Designing a minibinder for beta-hydroxyacyl-ACP dehydratase

Target, a gammaproteobacterial beta-hydroxyacyl-ACP dehydratase: MDRDQLHTLLPHQGEALWLDRLIEHDPARIIGLTAWHHLAAFGEEASPCLLFEAAAQLCAAHGALYGADDSIEMALVGKLSHLLLHHEPQRRDGALQVSATQEALSPAGALYAFAVHAEGRLLLDGKLLLVLVHA

Starting binder, 72 residues: MSIKIDYLEIFLIDGKRIVNMDASYTDKNGRVYTTSLTSITPVEEVGTLAGLITALQQRSKEELQKKVKAAN

This is the structural model for those sequences.
């Protein structure tokens, strides 16, 4: 699923969409691509911790693909926790792999563990609680 | 000035988004300066979380710059 298709799945518009592609997914997990240039738009000194935004969008895409209830209007980040930056990147260019595994699911929301890899090395990980908003 | 985000946490409480950020700067002599800031915004406010966090990072940078100036 490419960026044009992701715009039909997610509410993010233009530069607000950090996901470039979905690589693979199933009911338990999802893997996609983001890129350093999405972070670079926030300045050369923007923290790599901001890459959690791509993970949040990835989790929202997973919820949209595997959600049982189409009455859900939106997904919000209810909590970001256990965020860890494993190393300071020396170069900030190219693609980044973002992945998430659903650890819990309820009608109210879903808990995901996520990771961002740069050139196959773990850069950032943490946990996201998505809160599902019904119309 | 290049700052480090040491702690970042986001909650939703009563329709408001709370972002807690701890940041630090280490000068060339190894002296560490720290700040802790909180942003509280309505959940319906337009924009991305990344944009909101970047604004808080900029405020943290400004506070750290003041502390460095006051110490020197």
């Amino acid at each position: 699923m490419d960026r044009d298709q992701l715009h039909t799945l997610l509410p993010h518009q233009g530069e607000a969409l950090w996901l470039d592609r979905l690589i693979e997914h199933d009911p338990a997990r999802i893997i996609g691509l983001t890129a350093w240039h999405h972070l670079a738009a926030f300045g050369e000194e923007a923290s790599p911790c901001l890459l959690f935004e791509a993970a949040a969008q990835l989790c929202a895409a997973h919820g949209a693909l595997y959600g049982a209830d189409d009455s859900i209007e939106m997904a919000l980040v209810g909590k970001l926790s256990h965020l860890l930056l494993h190393h300071e990147p020396q170069r900030r260019d190219g693609a980044l792999q973002v992945s998430a595994t659903q650890e819990a699911l309820s009608p109210a929301g879903a808990l995901y563990a996520f990771a961002v890899h740069a050139e196959g090395r773990l850069l950032l990980d943490g946990k996201l609680l998505l809160v599902l908003v019904h119309a | 000035m290049s700052i480090k985000i040491d702690y970042l946490e986001i909650f939703l409480i009563d329709g408001k988004r709370i972002v807690n950020m701890d940041a630090s700067y280490t000068d060339k002599n190894g002296r560490v300066y720290t700040t802790s800031l909180t942003s509280i915004t309505p959940v319906e406010e337009v924009g991305t979380l990344a944009g909101l966090i970047t604004a808080l990072q900029q405020r943290s940078k400004e506070e750290l710059q003041k502390k460095v100036k006051a110490a020197n």

The site combines a target strand, L76 to S81, with a helix-and-loop surface that includes F42, L50 and F52. The binder's first strand pairs with the target strand through backbone hydrogen bonds, while its first helix lies against the neighbouring surface. All structures and binding effects described here are computed, and none is measured. Each variant is compared with the parent sequence, the best design up to that point.

Variant 1. Would S2K with T54A be a step backward for this binder? Result: No, a large predicted step forward. Binder loop position 2 gives up a glancing contact with target E45, while helix position 54 still rests on target F42. The helix gains hydrogen bonds to target E53 and the S47 backbone. Alanine favors helices more than threonine does, which may help, but neither mutation is tested alone. Both enter the parent sequence.

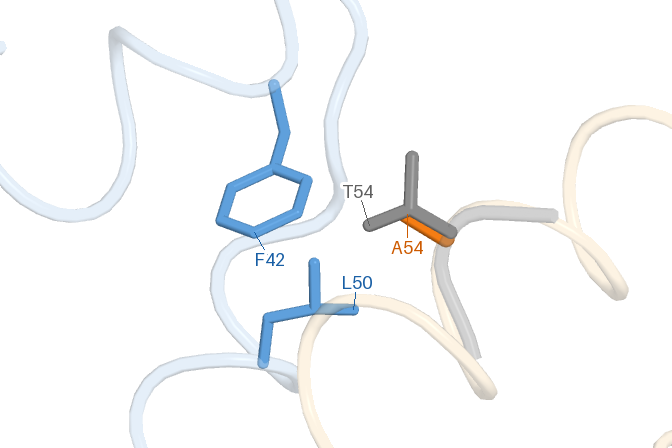
T54A beside target F42 and L50, with the old side chain gray, the new one orange and target residues blue. These views use one predicted model apiece and draw its polar contacts as dashes; the discussion ignores those that don't recur across predictions.

Variant 2. Is the I10W variant a stronger binder? Result: No, it is predicted to be far weaker. In the binder's first strand, I10 nestles against target F52 and L80 and pairs with the L80 backbone. Tryptophan may be too bulky here, but the variant cannot be placed reliably on the target, so its contacts are unknown. I10 stays.

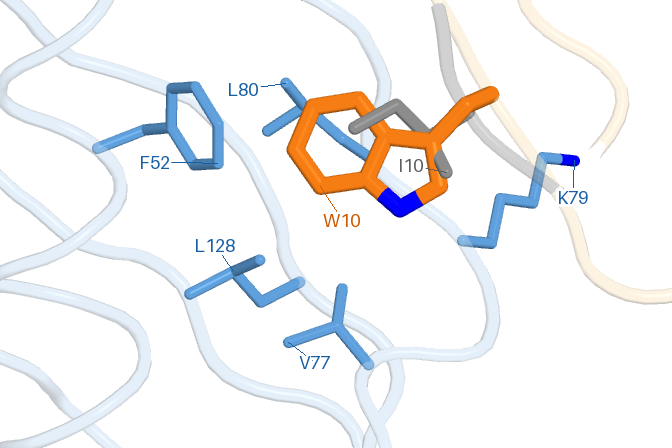
I10W among target F52, V77, K79, L80 and L128.

Variant 3. Does F11D sacrifice binding strength? Result: No, predicted strength improves greatly. The binder's first strand trades a phenyl ring lying against target K79 for a carboxylate that forms a salt bridge with it. Binder E9 also bridges to that lysine, and binder I5 and L12 pick up target C49 and L76, respectively. A polar side chain probably suits this charged spot better than an aromatic one. F11D is carried forward.

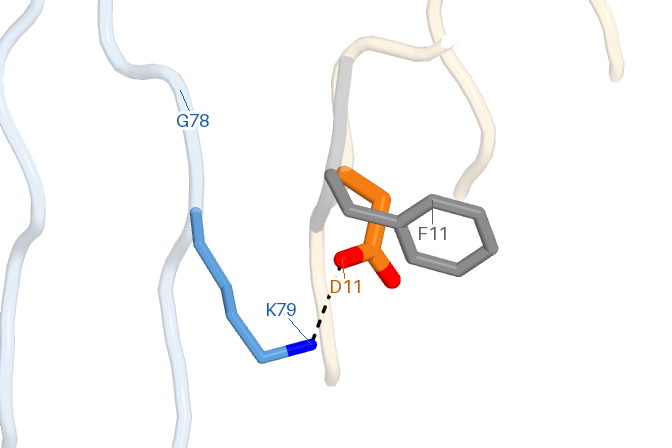
F11D next to target G78 and K79.

Variant 4. What is the binding consequence of I10V with D11Y? Result: Greatly reduced binding is predicted. The shorter valine keeps its hold on target L80 but no longer reaches F52. Tyrosine only grazes target G78 and K79, and both salt bridges to that lysine disappear. Either mutation could be responsible, and neither is kept.

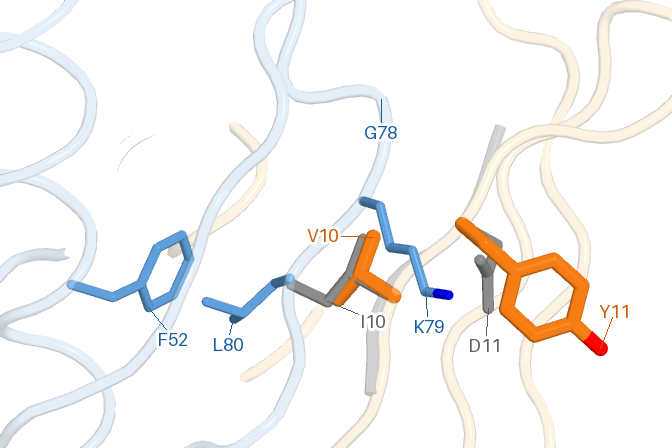
I10V and D11Y with target F52, G78, K79 and L80.

Variant 5. Would I53A set this binder back? Result: No, it is a predicted step forward. Alanine in the binder helix touches target L50 and F52, as isoleucine does. Binder L8 and T48 gain contact with target F52 and A16, respectively, and the binder's L49 backbone hydrogen-bonds to target E53. The smaller side chain may let the binder settle more snugly. I53A joins the parent sequence.

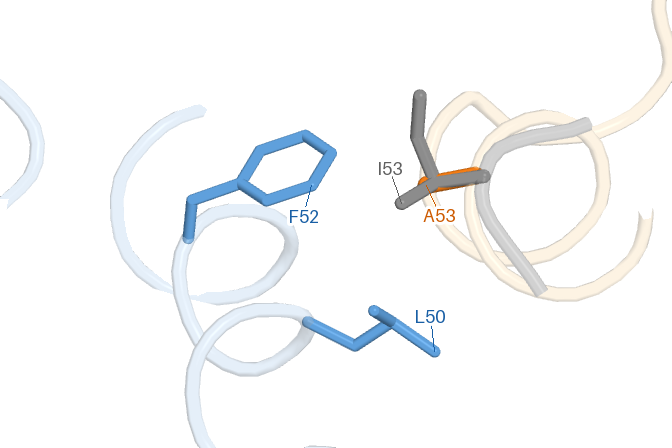
I53A facing target L50 and F52.

Variant 6. Is the I5L variant a stronger binder? Result: No, it is expected to bind about as well. Both isomers lie against target S47 and C49 from the binder's first strand, suggesting that the position of the branch matters little. I5 is retained.

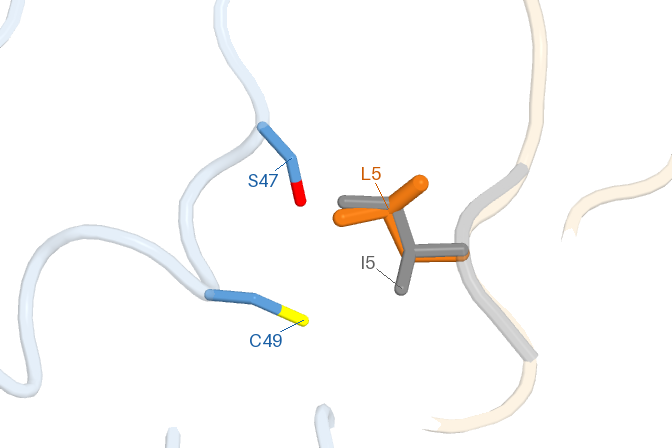
I5L beside target S47 and C49.

Variant 7. Does M1E cost binding strength? Result: No, computed strength is preserved. The binder's first residue only brushes target E45, and glutamate puts a like charge near it. A flexible chain end may easily accommodate that repulsion. The mutation is not adopted.

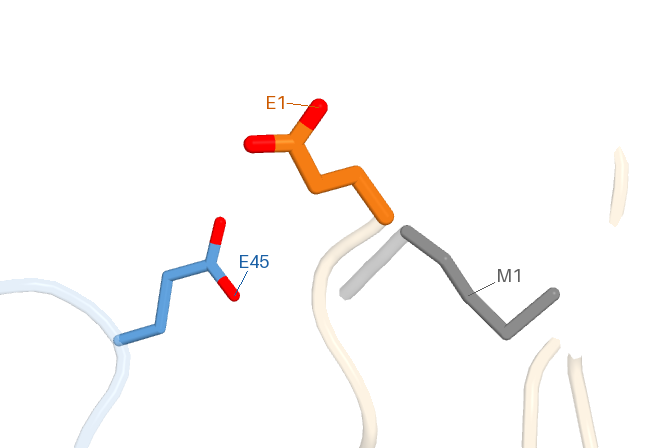
M1E near target E45.

Variant 8. How does D11E with T48S affect binding? Result: Predicted binding is essentially unaltered. Glutamate preserves the salt bridge to target K79 and lies along that side chain, although binder E9 loses its own bridge. In the loop before the binder helix, serine gives up target A16 and only skims F42 and E53. The parent sequence stands.

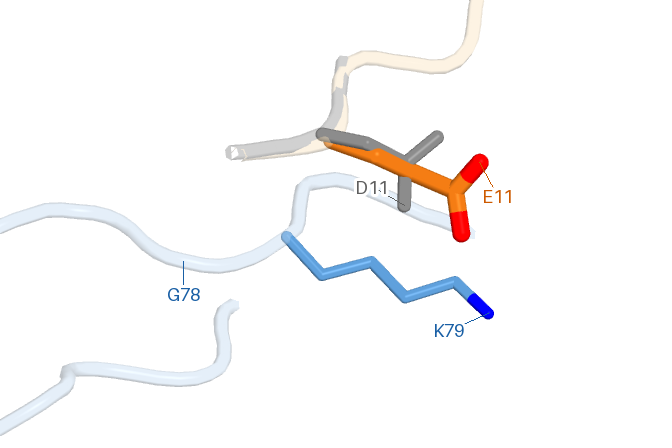
D11E alongside target G78 and K79.

Variant 9. Would Y7K with T48S be a step backward? Result: No, the prediction is more like standing still. Binder strand position 7 has no lasting target contact as either residue, and serine again lets go of target A16. Binder E9 also releases target K79 and S81, so these contacts appear dispensable here. Neither mutation is kept.

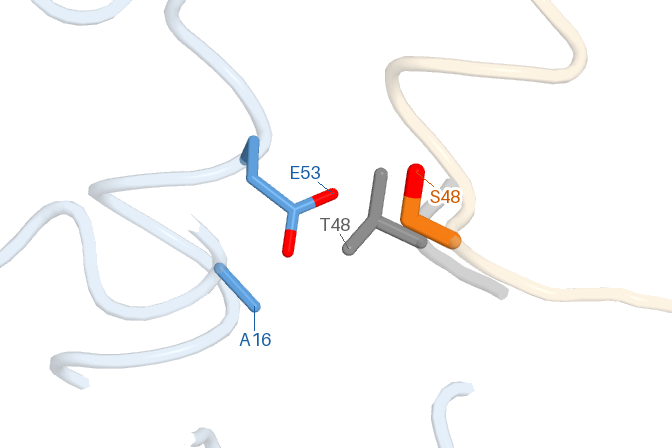
T48S with target A16 and E53.

Variant 10. Does the I5V variant bind more strongly? Result: No, its modelled binding is about the same. Valine is one carbon smaller yet still reaches target S47 and C49. Together with I5L, this suggests that several aliphatic shapes fit. The parent sequence keeps isoleucine.

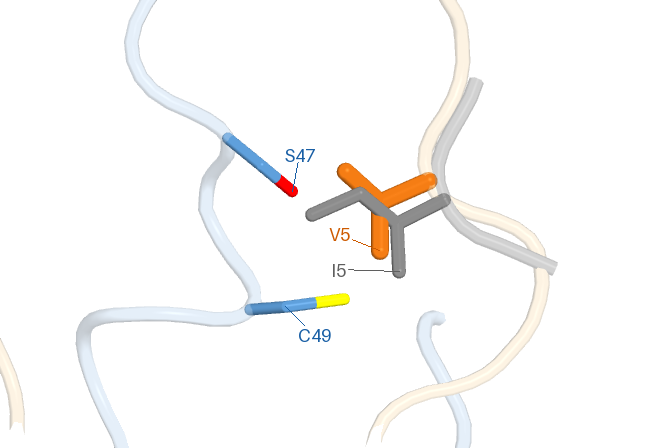
I5V against target S47 and C49.

Variant 11. Does A54W sacrifice binding strength? Result: No, predicted strength holds. From the binder helix, tryptophan keeps alanine's contact with target F42 and spreads onto E45, A46 and L50, while binder Q57 loses target A46. The broader contact brings no evident benefit, but position 54 clearly need not be small. A54 stays.

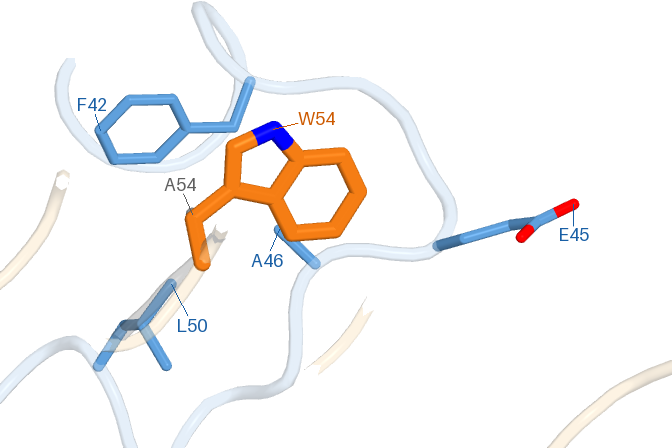
A54W among target F42, E45, A46 and L50.

Variant 12. What does D11T with R17M do to binding? Result: Computed binding is about unchanged. Threonine forfeits the salt bridge and hardly meets target G78 and K79. In the binder's second strand, methionine loses arginine's hydrogen bond to the target V77 backbone. Unless the mutations offset each other, the earlier F11D gain may owe much to removing the aromatic ring. Neither is adopted.

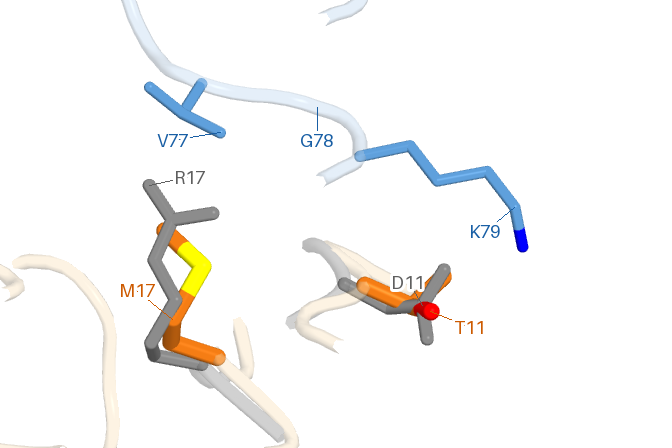
D11T and R17M near target V77, G78 and K79.

Variant 13. Would L8K be a step backward for this binder? Result: Yes, predicted binding worsens sharply. Leucine in the binder's first strand sits among target F52, L80 and L83, whereas lysine finds no stable contact. Burying a charge in that hydrophobic patch is probably too costly. Binder Y7 picks up target C49, L50 and L83 without making up the loss. L8 remains.

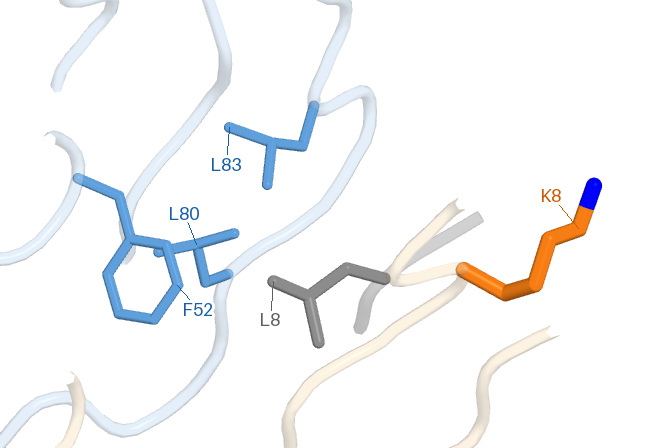
L8K facing target F52, L80 and L83.

Variant 14. Is the variant with R17Y and T48S a stronger binder? Result: No, it is predicted to bind about as well. Tyrosine keeps the hydrogen bond to the target V77 backbone and also leans on that residue. Serine exchanges target A16 for faint contact with F42 and E53, and binder L49 loses its hydrogen bond to target E53. The parent sequence is unchanged.

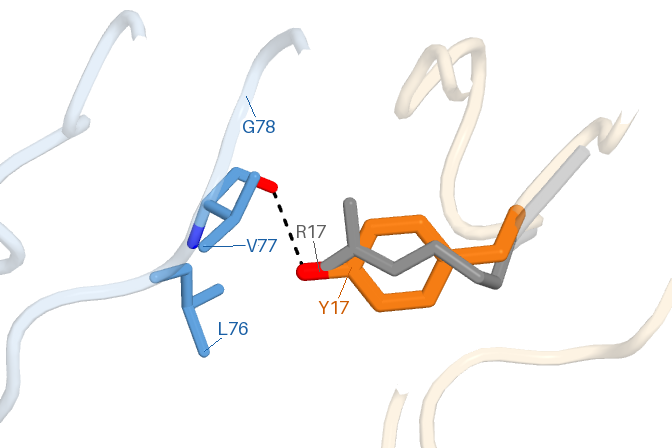
R17Y beside target L76, V77 and G78.

Variant 15. Does R17T give up binding strength? Result: No, modelled strength is maintained. The short threonine loses the hydrogen bond to target V77 and makes no lasting replacement, while binder V43 gains contact with target L76. As with methionine here, that bond appears optional. R17 stays.

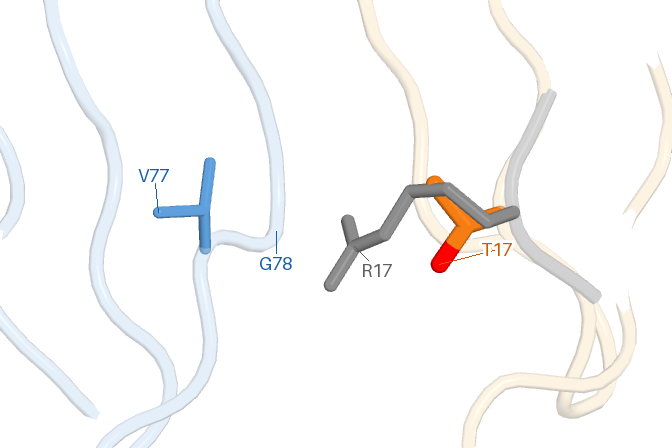
R17T near target V77 and G78.

Variant 16. What is the binding consequence of I10Q with Q57T? Result: Predicted binding is greatly reduced. The binder shifts, and glutamine at position 10 leaves target F52 and L80 for L76, V77 and G78. In the binder helix, threonine loses Q57's contact with target A46 and its hydrogen bonds to the target E45 and S47 backbones. A polar residue at position 10 may be unsuited to the hydrophobic patch, but the two effects cannot be separated. Neither mutation is kept.

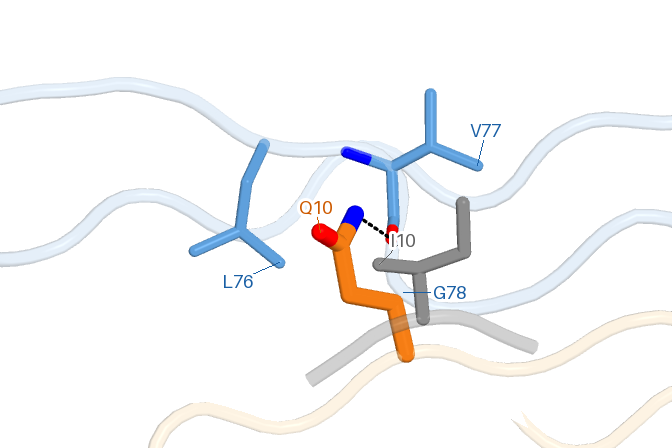
I10Q with target L76, V77 and G78, the old binder laid onto the new pose.

The best design overall is variant 5, which carries S2K, F11D, I53A and T54A and is predicted to bind far better than the start, with a confidently modelled interface.

Final sequence: MKIKIDYLEIDLIDGKRIVNMDASYTDKNGRVYTTSLTSITPVEEVGTLAGLAAALQQRSKEELQKKVKAAN

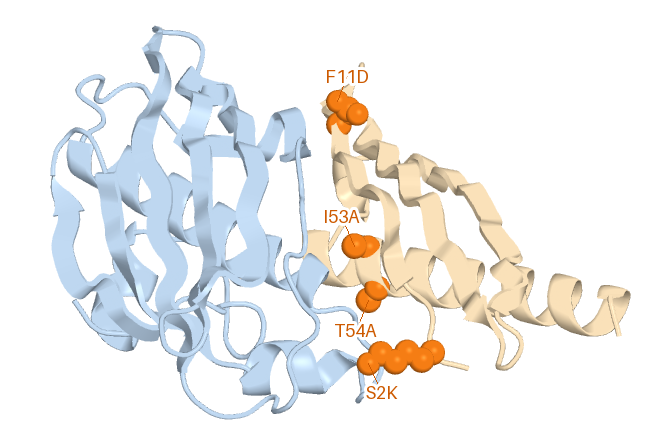
The whole final complex, with the target pale blue, the binder pale orange and side chains that differ from the start as orange spheres.

The predictions favor a binder strand whose positions 10 and 12 pair with the backbones of target L80 and G78, and whose L8 and I10 cover the hydrophobic patch around target F52 and L80. Binder position 11, facing target K79, does best with a polar, nonaromatic residue: aspartate works, and glutamate and threonine hold up in paired mutations.

Along the binder helix, the favored design places L49, A50, A53 and A54 against the target's hydrophobic surface, with alanine preferred over isoleucine at 53. Binder Q57 and K61 add polar contacts around target E45, though their individual value is untested. Binder position 5 accepts several aliphatic residues, and positions 1, 7, 17, 48 and 54 also allow some variety.

The predictions argue against lysine at binder position 8, tryptophan at 10 and phenylalanine at 11. On the less direct evidence of paired mutations, they also discourage a shorter or polar residue at 10, tyrosine at 11 and threonine at 57.